Target, a DUF3575 domain-containing protein from Flavobacterium: MKKIPLTLVFVILFCSNFFAQENSGFYFKSVSAGIGIVDGSKLSGGMNFNADGTLAYNQNLFSLSLTSGSDLNLIGDANRNFFTADVLYGREFSITRVFKIEAHAGIGYFHENYKNYETDFQEKDESSIGIPIKVKALFYITDHFAMGFNPNVNFNSVETIYSGNLIFQYNFGK

Starting minibinder: DEEEELDEELREIAIKFFKEFLDALKAYLERVKEIIEDNDDDDKEEAAKKLRKAFASFRDKYAGILSKRAKEAIEVIESN

Structure prediction before any mutation:
Amino acid sequence: MKKIPLTLVFVILFCSNFFAQENSGFYFKSVSAGIGIVDGSKLSGGMNFNADGTLAYNQNLFSLSLTSGSDLNLIGDANRNFFTADVLYGREFSITRVFKIEAHAGIGYFHENYKNYETDFQEKDESSIGIPIKVKALFYITDHFAMGFNPNVNFNSVETIYSGNLIFQYNFGK
Amino acid sequence: DEEEELDEELREIAIKFFKEFLDALKAYLERVKEIIEDNDDDDKEEAAKKLRKAFASFRDKYAGILSKRAKEAIEVIESN
């Protein structure tokens, strides 16, 4: 009984937004790059690099995001490295003319490589579907260029990964 | 005008944050390099402990920078 109304409401709301917001269609909104710290339940702290590209359709943001990270434990007892490829949906909130927040969530591919140097343990590779959540706190230095802070989390079956990045973002004009 | 002055103050805070973060990151990476070079033949478990300690120090520094600059930005927004 209740399932039909929820599904129908979703369809109606999606269609209504699509029809009610006439515009020039999708446009290429931004590219960004970030670097910062990463930590996890298995990964014992390290660095990561992220790059993303974002398309906009009205107030809706659609992103492709790639992340690579490592605990940098190259001479220790074990080393973990990971990679993600994510598609995300998000929205932008303008707090002031120069300070804006973006919030994104999506689905992606998570891959982690583990090497054990002490026990002659062979390399192990694990993959998972991931649920990324990404927030950008952006300060626009010019009309197009922003700098900011980018906290992230990736929930997946291998391990939960947290990161906090310095981010650069370039916004293209409409 | 008042809005333009607010904008410039927020931009200055963001730039300070970036400079401080990059300085902290450089120091962390130099420490990682030292540990790798100085412990090339040492116990791998001891090297891992040193690397985790270096990360914790960087993490604490980063959190301090972020807290300080976020508070500064909030104060600027609230005072205007």

All structures and outcomes here are computed predictions, not experimental measurements.

## Variant 1

F55I, in the binder's second helix, leaves predicted binding about the same. Isoleucine keeps the contacts with target G45 and G46 but loses I37. Binder R59 may compensate, picking up target I37 and a salt bridge to D39. The starting design remains the reference, the best design so far.

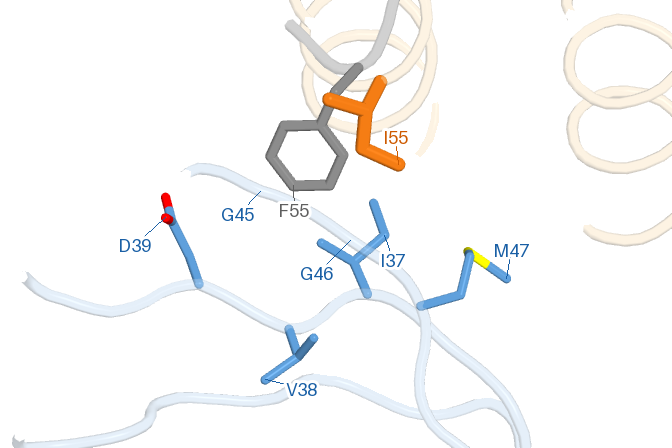
F55I near target I37, D39, G45 and G46, with the old side chain gray, the new one orange and target residues blue. Only one of the repeated predictions is pictured each time, with dashes for its possible hydrogen bonds; the discussion ignores those that don't recur across predictions.

## Variant 2

R11Q/F18M/R52E is predicted to weaken binding. In the first helix, glutamine preserves the arginine's contacts, while methionine loses target G148. Position 52 only grazes the target either way. Binder E3 also loses its salt bridge to target R97, but no single edit can be blamed.

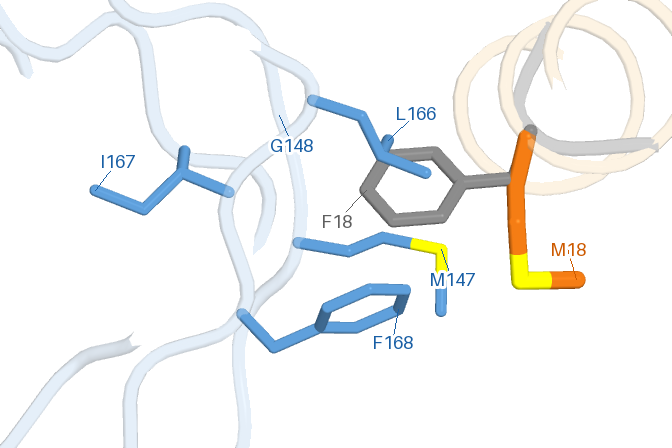
F18M among target M147, G148, L166 and F168.

## Variant 3

F55Y is predicted to stabilize the complex. The ring still rests on target I37, G45 and G46, and tyrosine adds a hydrogen bond to the backbone of V38. Its hydroxyl probably supplies a polar anchor at no cost in packing. This variant becomes the reference.

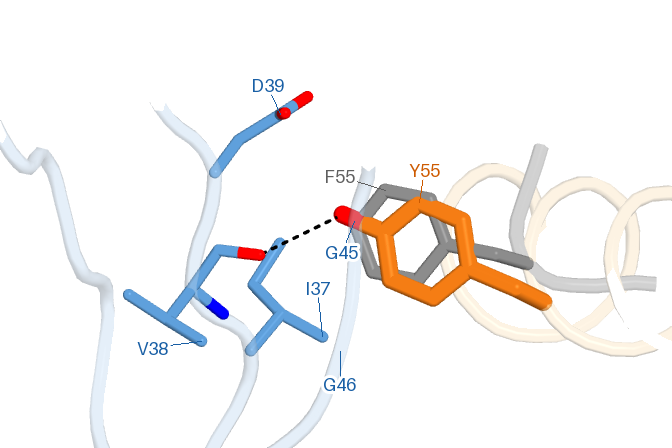
F55Y beside target I37, V38, G45 and G46.

## Variant 4

With L6F/D7R/L10Y, early in the first helix, the design is less likely to bind, by the model. Arginine trades the salt bridge with target R97 for one with D143, tyrosine adds target V98, and phenylalanine finds no steady partner. Binder R11 loses its hydrogen bond to target Y140, so the new contacts may not repay those displaced.

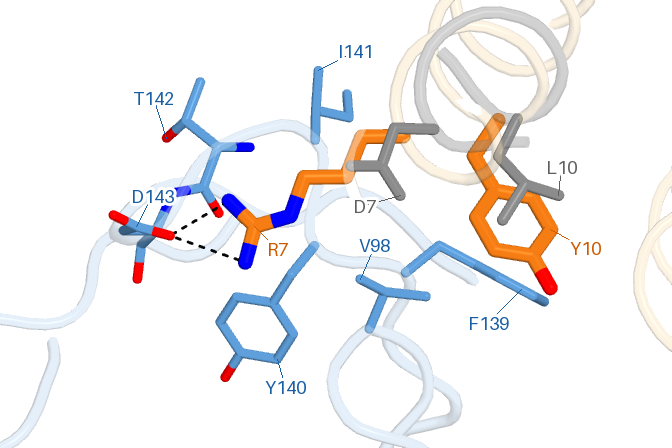
D7R and L10Y near target V98, F139 and D143, with the old binder laid onto the new pose.

## Variant 5

F21L/N39T/F58Y makes little difference to predicted binding and is not kept. Leucine gives up target I35 and L166, threonine in the binder's loop only brushes target I75, and tyrosine keeps target I37 but loses M47. New packing by binder L29, V32 and I36 may offset these losses.

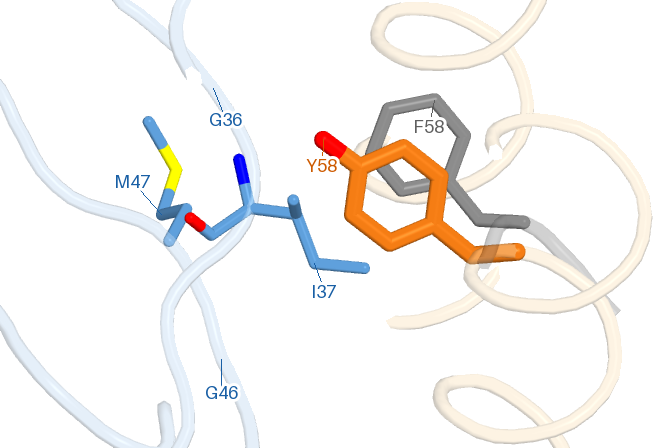
F58Y next to target I37 and M47.

## Variant 6

E3W/Y62R/A73F is predicted to destabilize the complex greatly. The binder adopts a different pose, with the edited positions meeting target H144, F83 and V31. A charged arginine plausibly cannot replace binder Y62 against hydrophobic target I37 and F149, though the salt bridge from binder E3 is lost too.

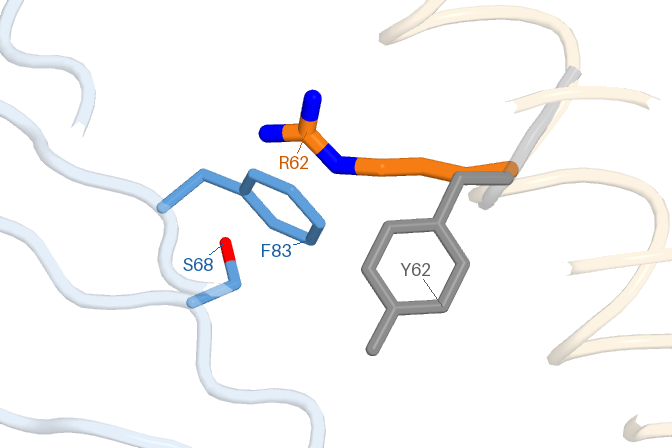
Y62R near target S68 and F83, with the old binder laid onto the new pose.

## Variant 7

D7T is predicted to weaken binding. The aspartate pairs with target R97 and touches V98, whereas threonine contacts I141 instead. A neutral side chain cannot form that salt bridge, which is the likely cost.

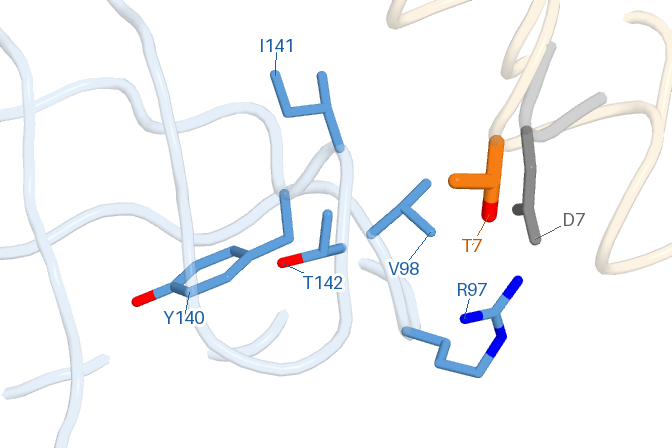
D7T near target R97, V98 and I141, with the old binder laid onto the new pose.

## Variant 8

By the model, L66P makes the design less likely to bind. Both residues touch target F149, and the binder even gains contacts elsewhere, so contacts do not explain the result. Proline lacks a backbone amide hydrogen and may strain the second helix.

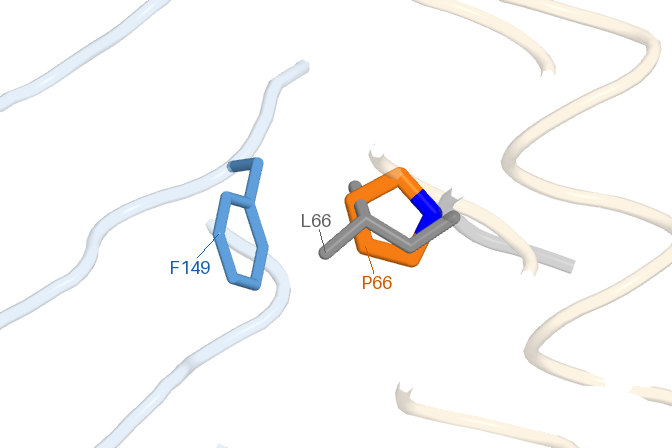
L66P against target F149.

## Variant 9

F18Y/Y62N/A73W is predicted to weaken binding sharply. Binder Y18 gains a hydrogen bond to the backbone of target I167 but loses G148 and F168, while tryptophan adds target F99. Asparagine hardly reaches target I37 and abandons F149 and G164. Emptying that aromatic site is a plausible cause, though it is not isolated.

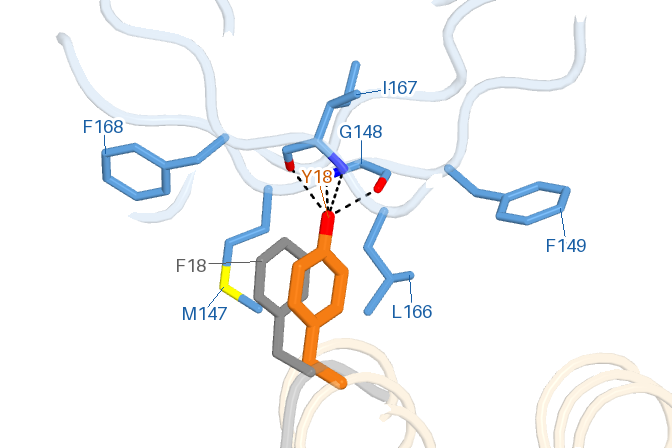
F18Y among target M147, L166, I167 and F168.

## Variant 10

D7L is predicted to destabilize the complex. Like threonine, leucine contacts target I141 in place of R97 and V98. A polar and a hydrophobic replacement now fare alike, suggesting that the negative charge is what matters.

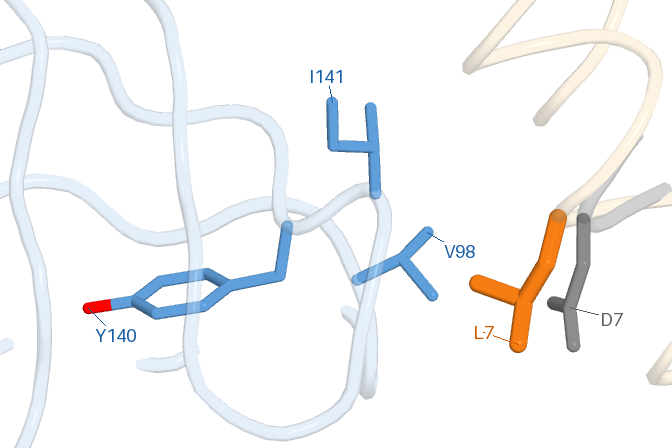
D7L near target V98, Y140 and I141, with the old binder laid onto the new pose.

## Variant 11

L25F, in the first helix, is predicted to strengthen binding. Phenylalanine keeps target M47 and also reaches I35, probably covering this hydrophobic strand surface more fully, although binder Y28 loses its contact with target M47. The reference now carries F55Y and L25F.

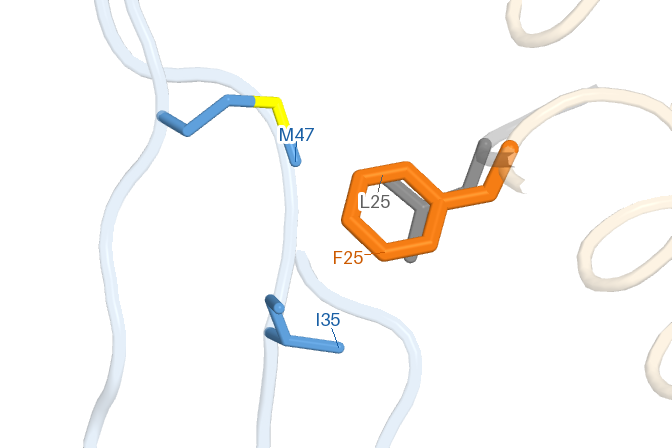
L25F beside target I35 and M47.

## Variant 12

F18M/Y55T/Y62S leaves the design far less likely to bind, by the model. No reliable pose emerges, so the new contacts cannot be read. The edits remove rings that cover target M147, L166, F168 and I37, along with the tyrosines' hydrogen bonds, presumably too much to lose at once.

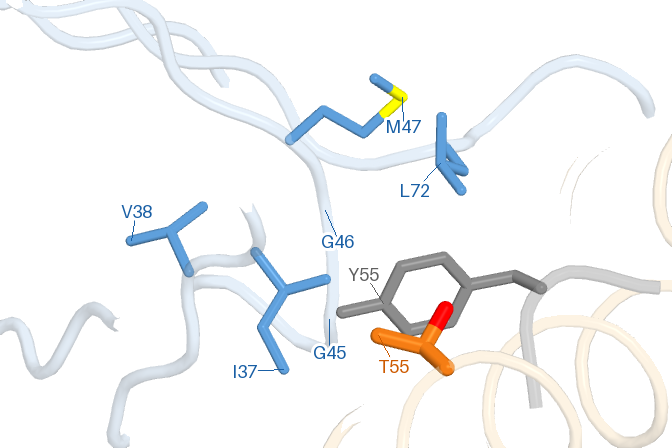
Y55T with target I37, G45, G46 and M47.

## Variant 13

E3P/F21I/A73D is predicted to weaken binding. Proline forfeits the salt bridge to target R97, isoleucine keeps target L166 but loses I35, and aspartate sets a charge against target F139. Any of these could contribute.

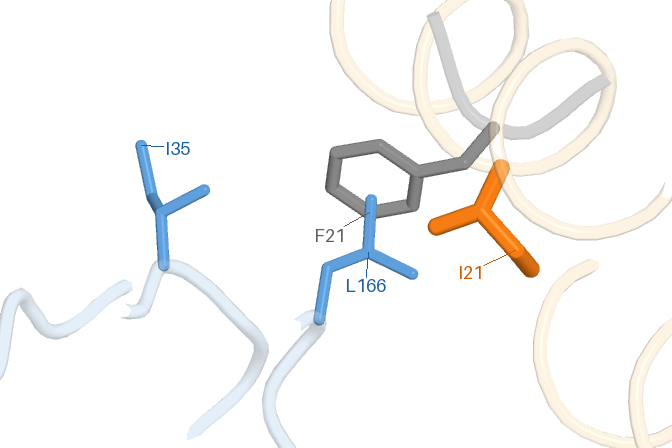
F21I near target I35 and L166.

## Variant 14

The reversal Y55F is predicted to destabilize the complex. The ring packs as before, but its hydrogen bond to the target backbone, made to G46 in the current reference, disappears. This again points to the value of the hydroxyl, and binder Y55 stays.

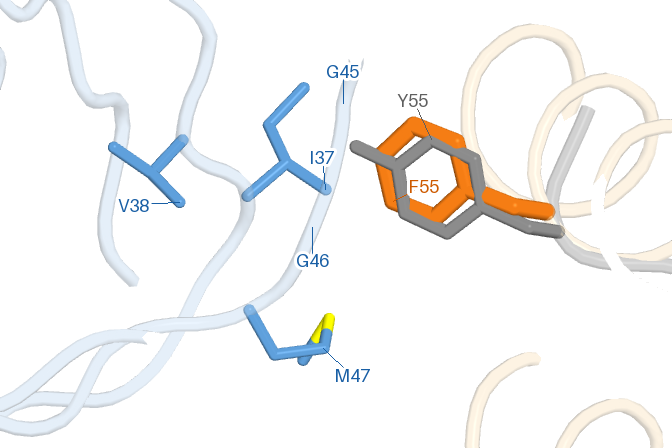
Y55F beside target I37, G45 and G46.

## Variant 15

With Y62F, binding is predicted to weaken. Phenylalanine keeps target I37 and G164 and adds F149, but cannot make the tyrosine's hydrogen bonds to the backbone of G164 and L166. The added packing apparently does not cover that loss.

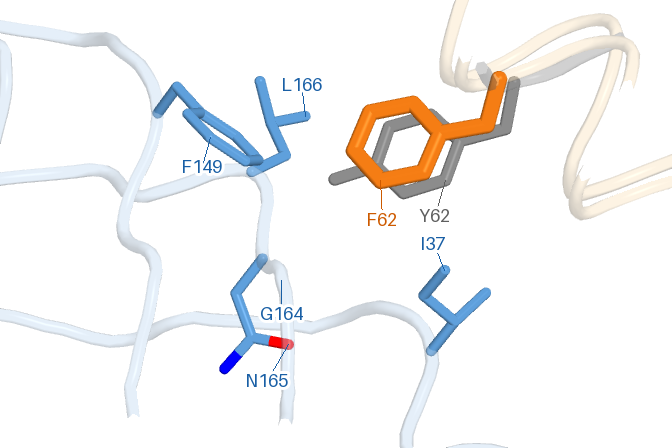
Y62F among target I37, F149, G164 and L166.

## Variant 16

Y55T/Y62V/L66F is predicted to destabilize the complex severely, and the model cannot place the binder with confidence. As in variant 12, both tyrosines that lie on target I37 give way to small residues. That suggests the pair anchors the second helix, although L66F may also contribute.

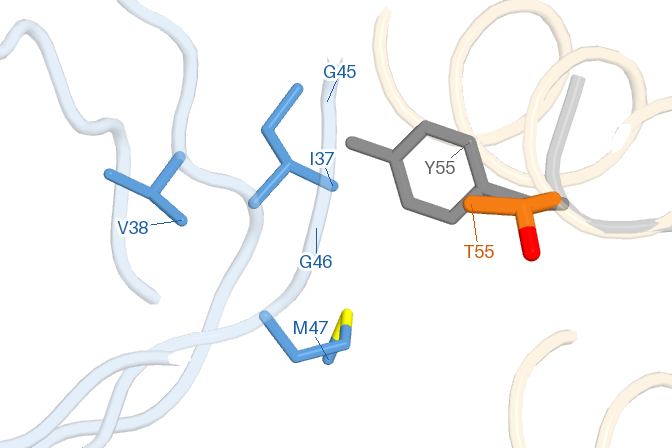
Y55T near target I37, G45 and G46, with the variant laid onto the earlier design's pose.

## Variant 17

Y62F/A73T/I77L is predicted to strengthen binding. Position 62 again loses its hydrogen bonds. Near the end of the second helix, however, threonine adds target F99 to alanine's contact with F139, and leucine reaches target I95 as well as F99. Since Y62F alone is unfavorable, the gain probably involves one or both of the other edits. All three enter the reference.

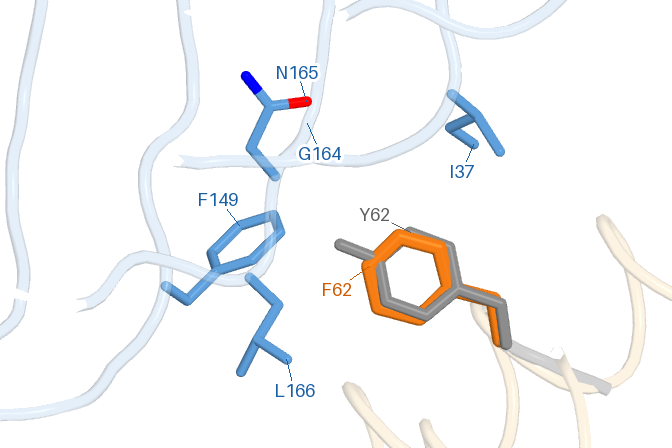
Y62F with target I37, F149 and G164.

## Variant 18

R11M/L51I/L66I makes the design much less likely to bind, by the model. Methionine cannot form arginine's hydrogen bonds to the backbone of target Y140 and I141. Binder I51 loses target I75, while binder I66 still meets target F149. The hydrogen bond from binder Y55 also goes, so several losses may add up.

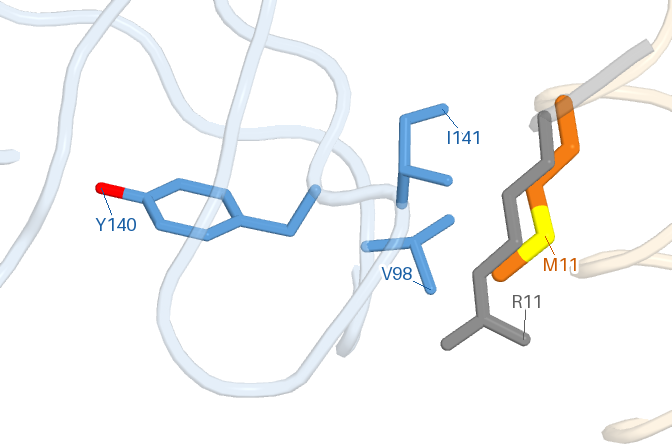
R11M beside target V98, Y140 and I141.

## What the target wants

The best design is variant 17, which carries L25F/F55Y/Y62F/A73T/I77L and is predicted to bind far more strongly than the start.

Its sequence: DEEEELDEELREIAIKFFKEFLDAFKAYLERVKEIIEDNDDDDKEEAAKKLRKAYASFRDKFAGILSKRAKETIEVLESN

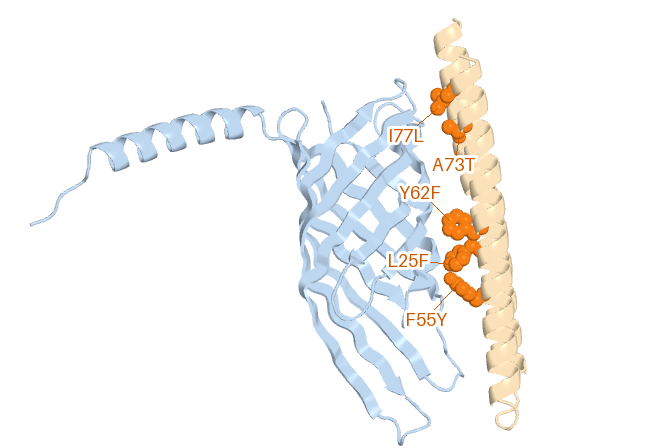
The whole final complex, with the target pale blue, the binder pale orange and side chains that differ from the start as orange spheres.

The predictions favor broad hydrophobic coverage of the target's strands. Binder F17, F18, F21 and F25 cover target I35, M47, M147, F149, L166 and F168, with phenylalanine preferred to leucine at position 25. Rings at binder positions 55, 58 and 62 gather around target I37. Tyrosine is favored at 55, where it can bond to the target backbone. It also beats phenylalanine at 62 as a single change, and is untested there alongside binder T73 and L77, which extend the packing over target I95 and F99.

Around this core, the predictions favor aspartate at binder position 7, paired with target R97. Keeping binder E3 for the same partner, R11 for backbone hydrogen bonds and L51 for packing against target I75 also looks useful, though that evidence comes from combined edits.

The model disfavors removing the charge at binder position 7, dropping the hydroxyl from the ring at 55 and putting proline at 66. Every variant without an aromatic ring at 62 is predicted to bind far more weakly, although each also carries other edits.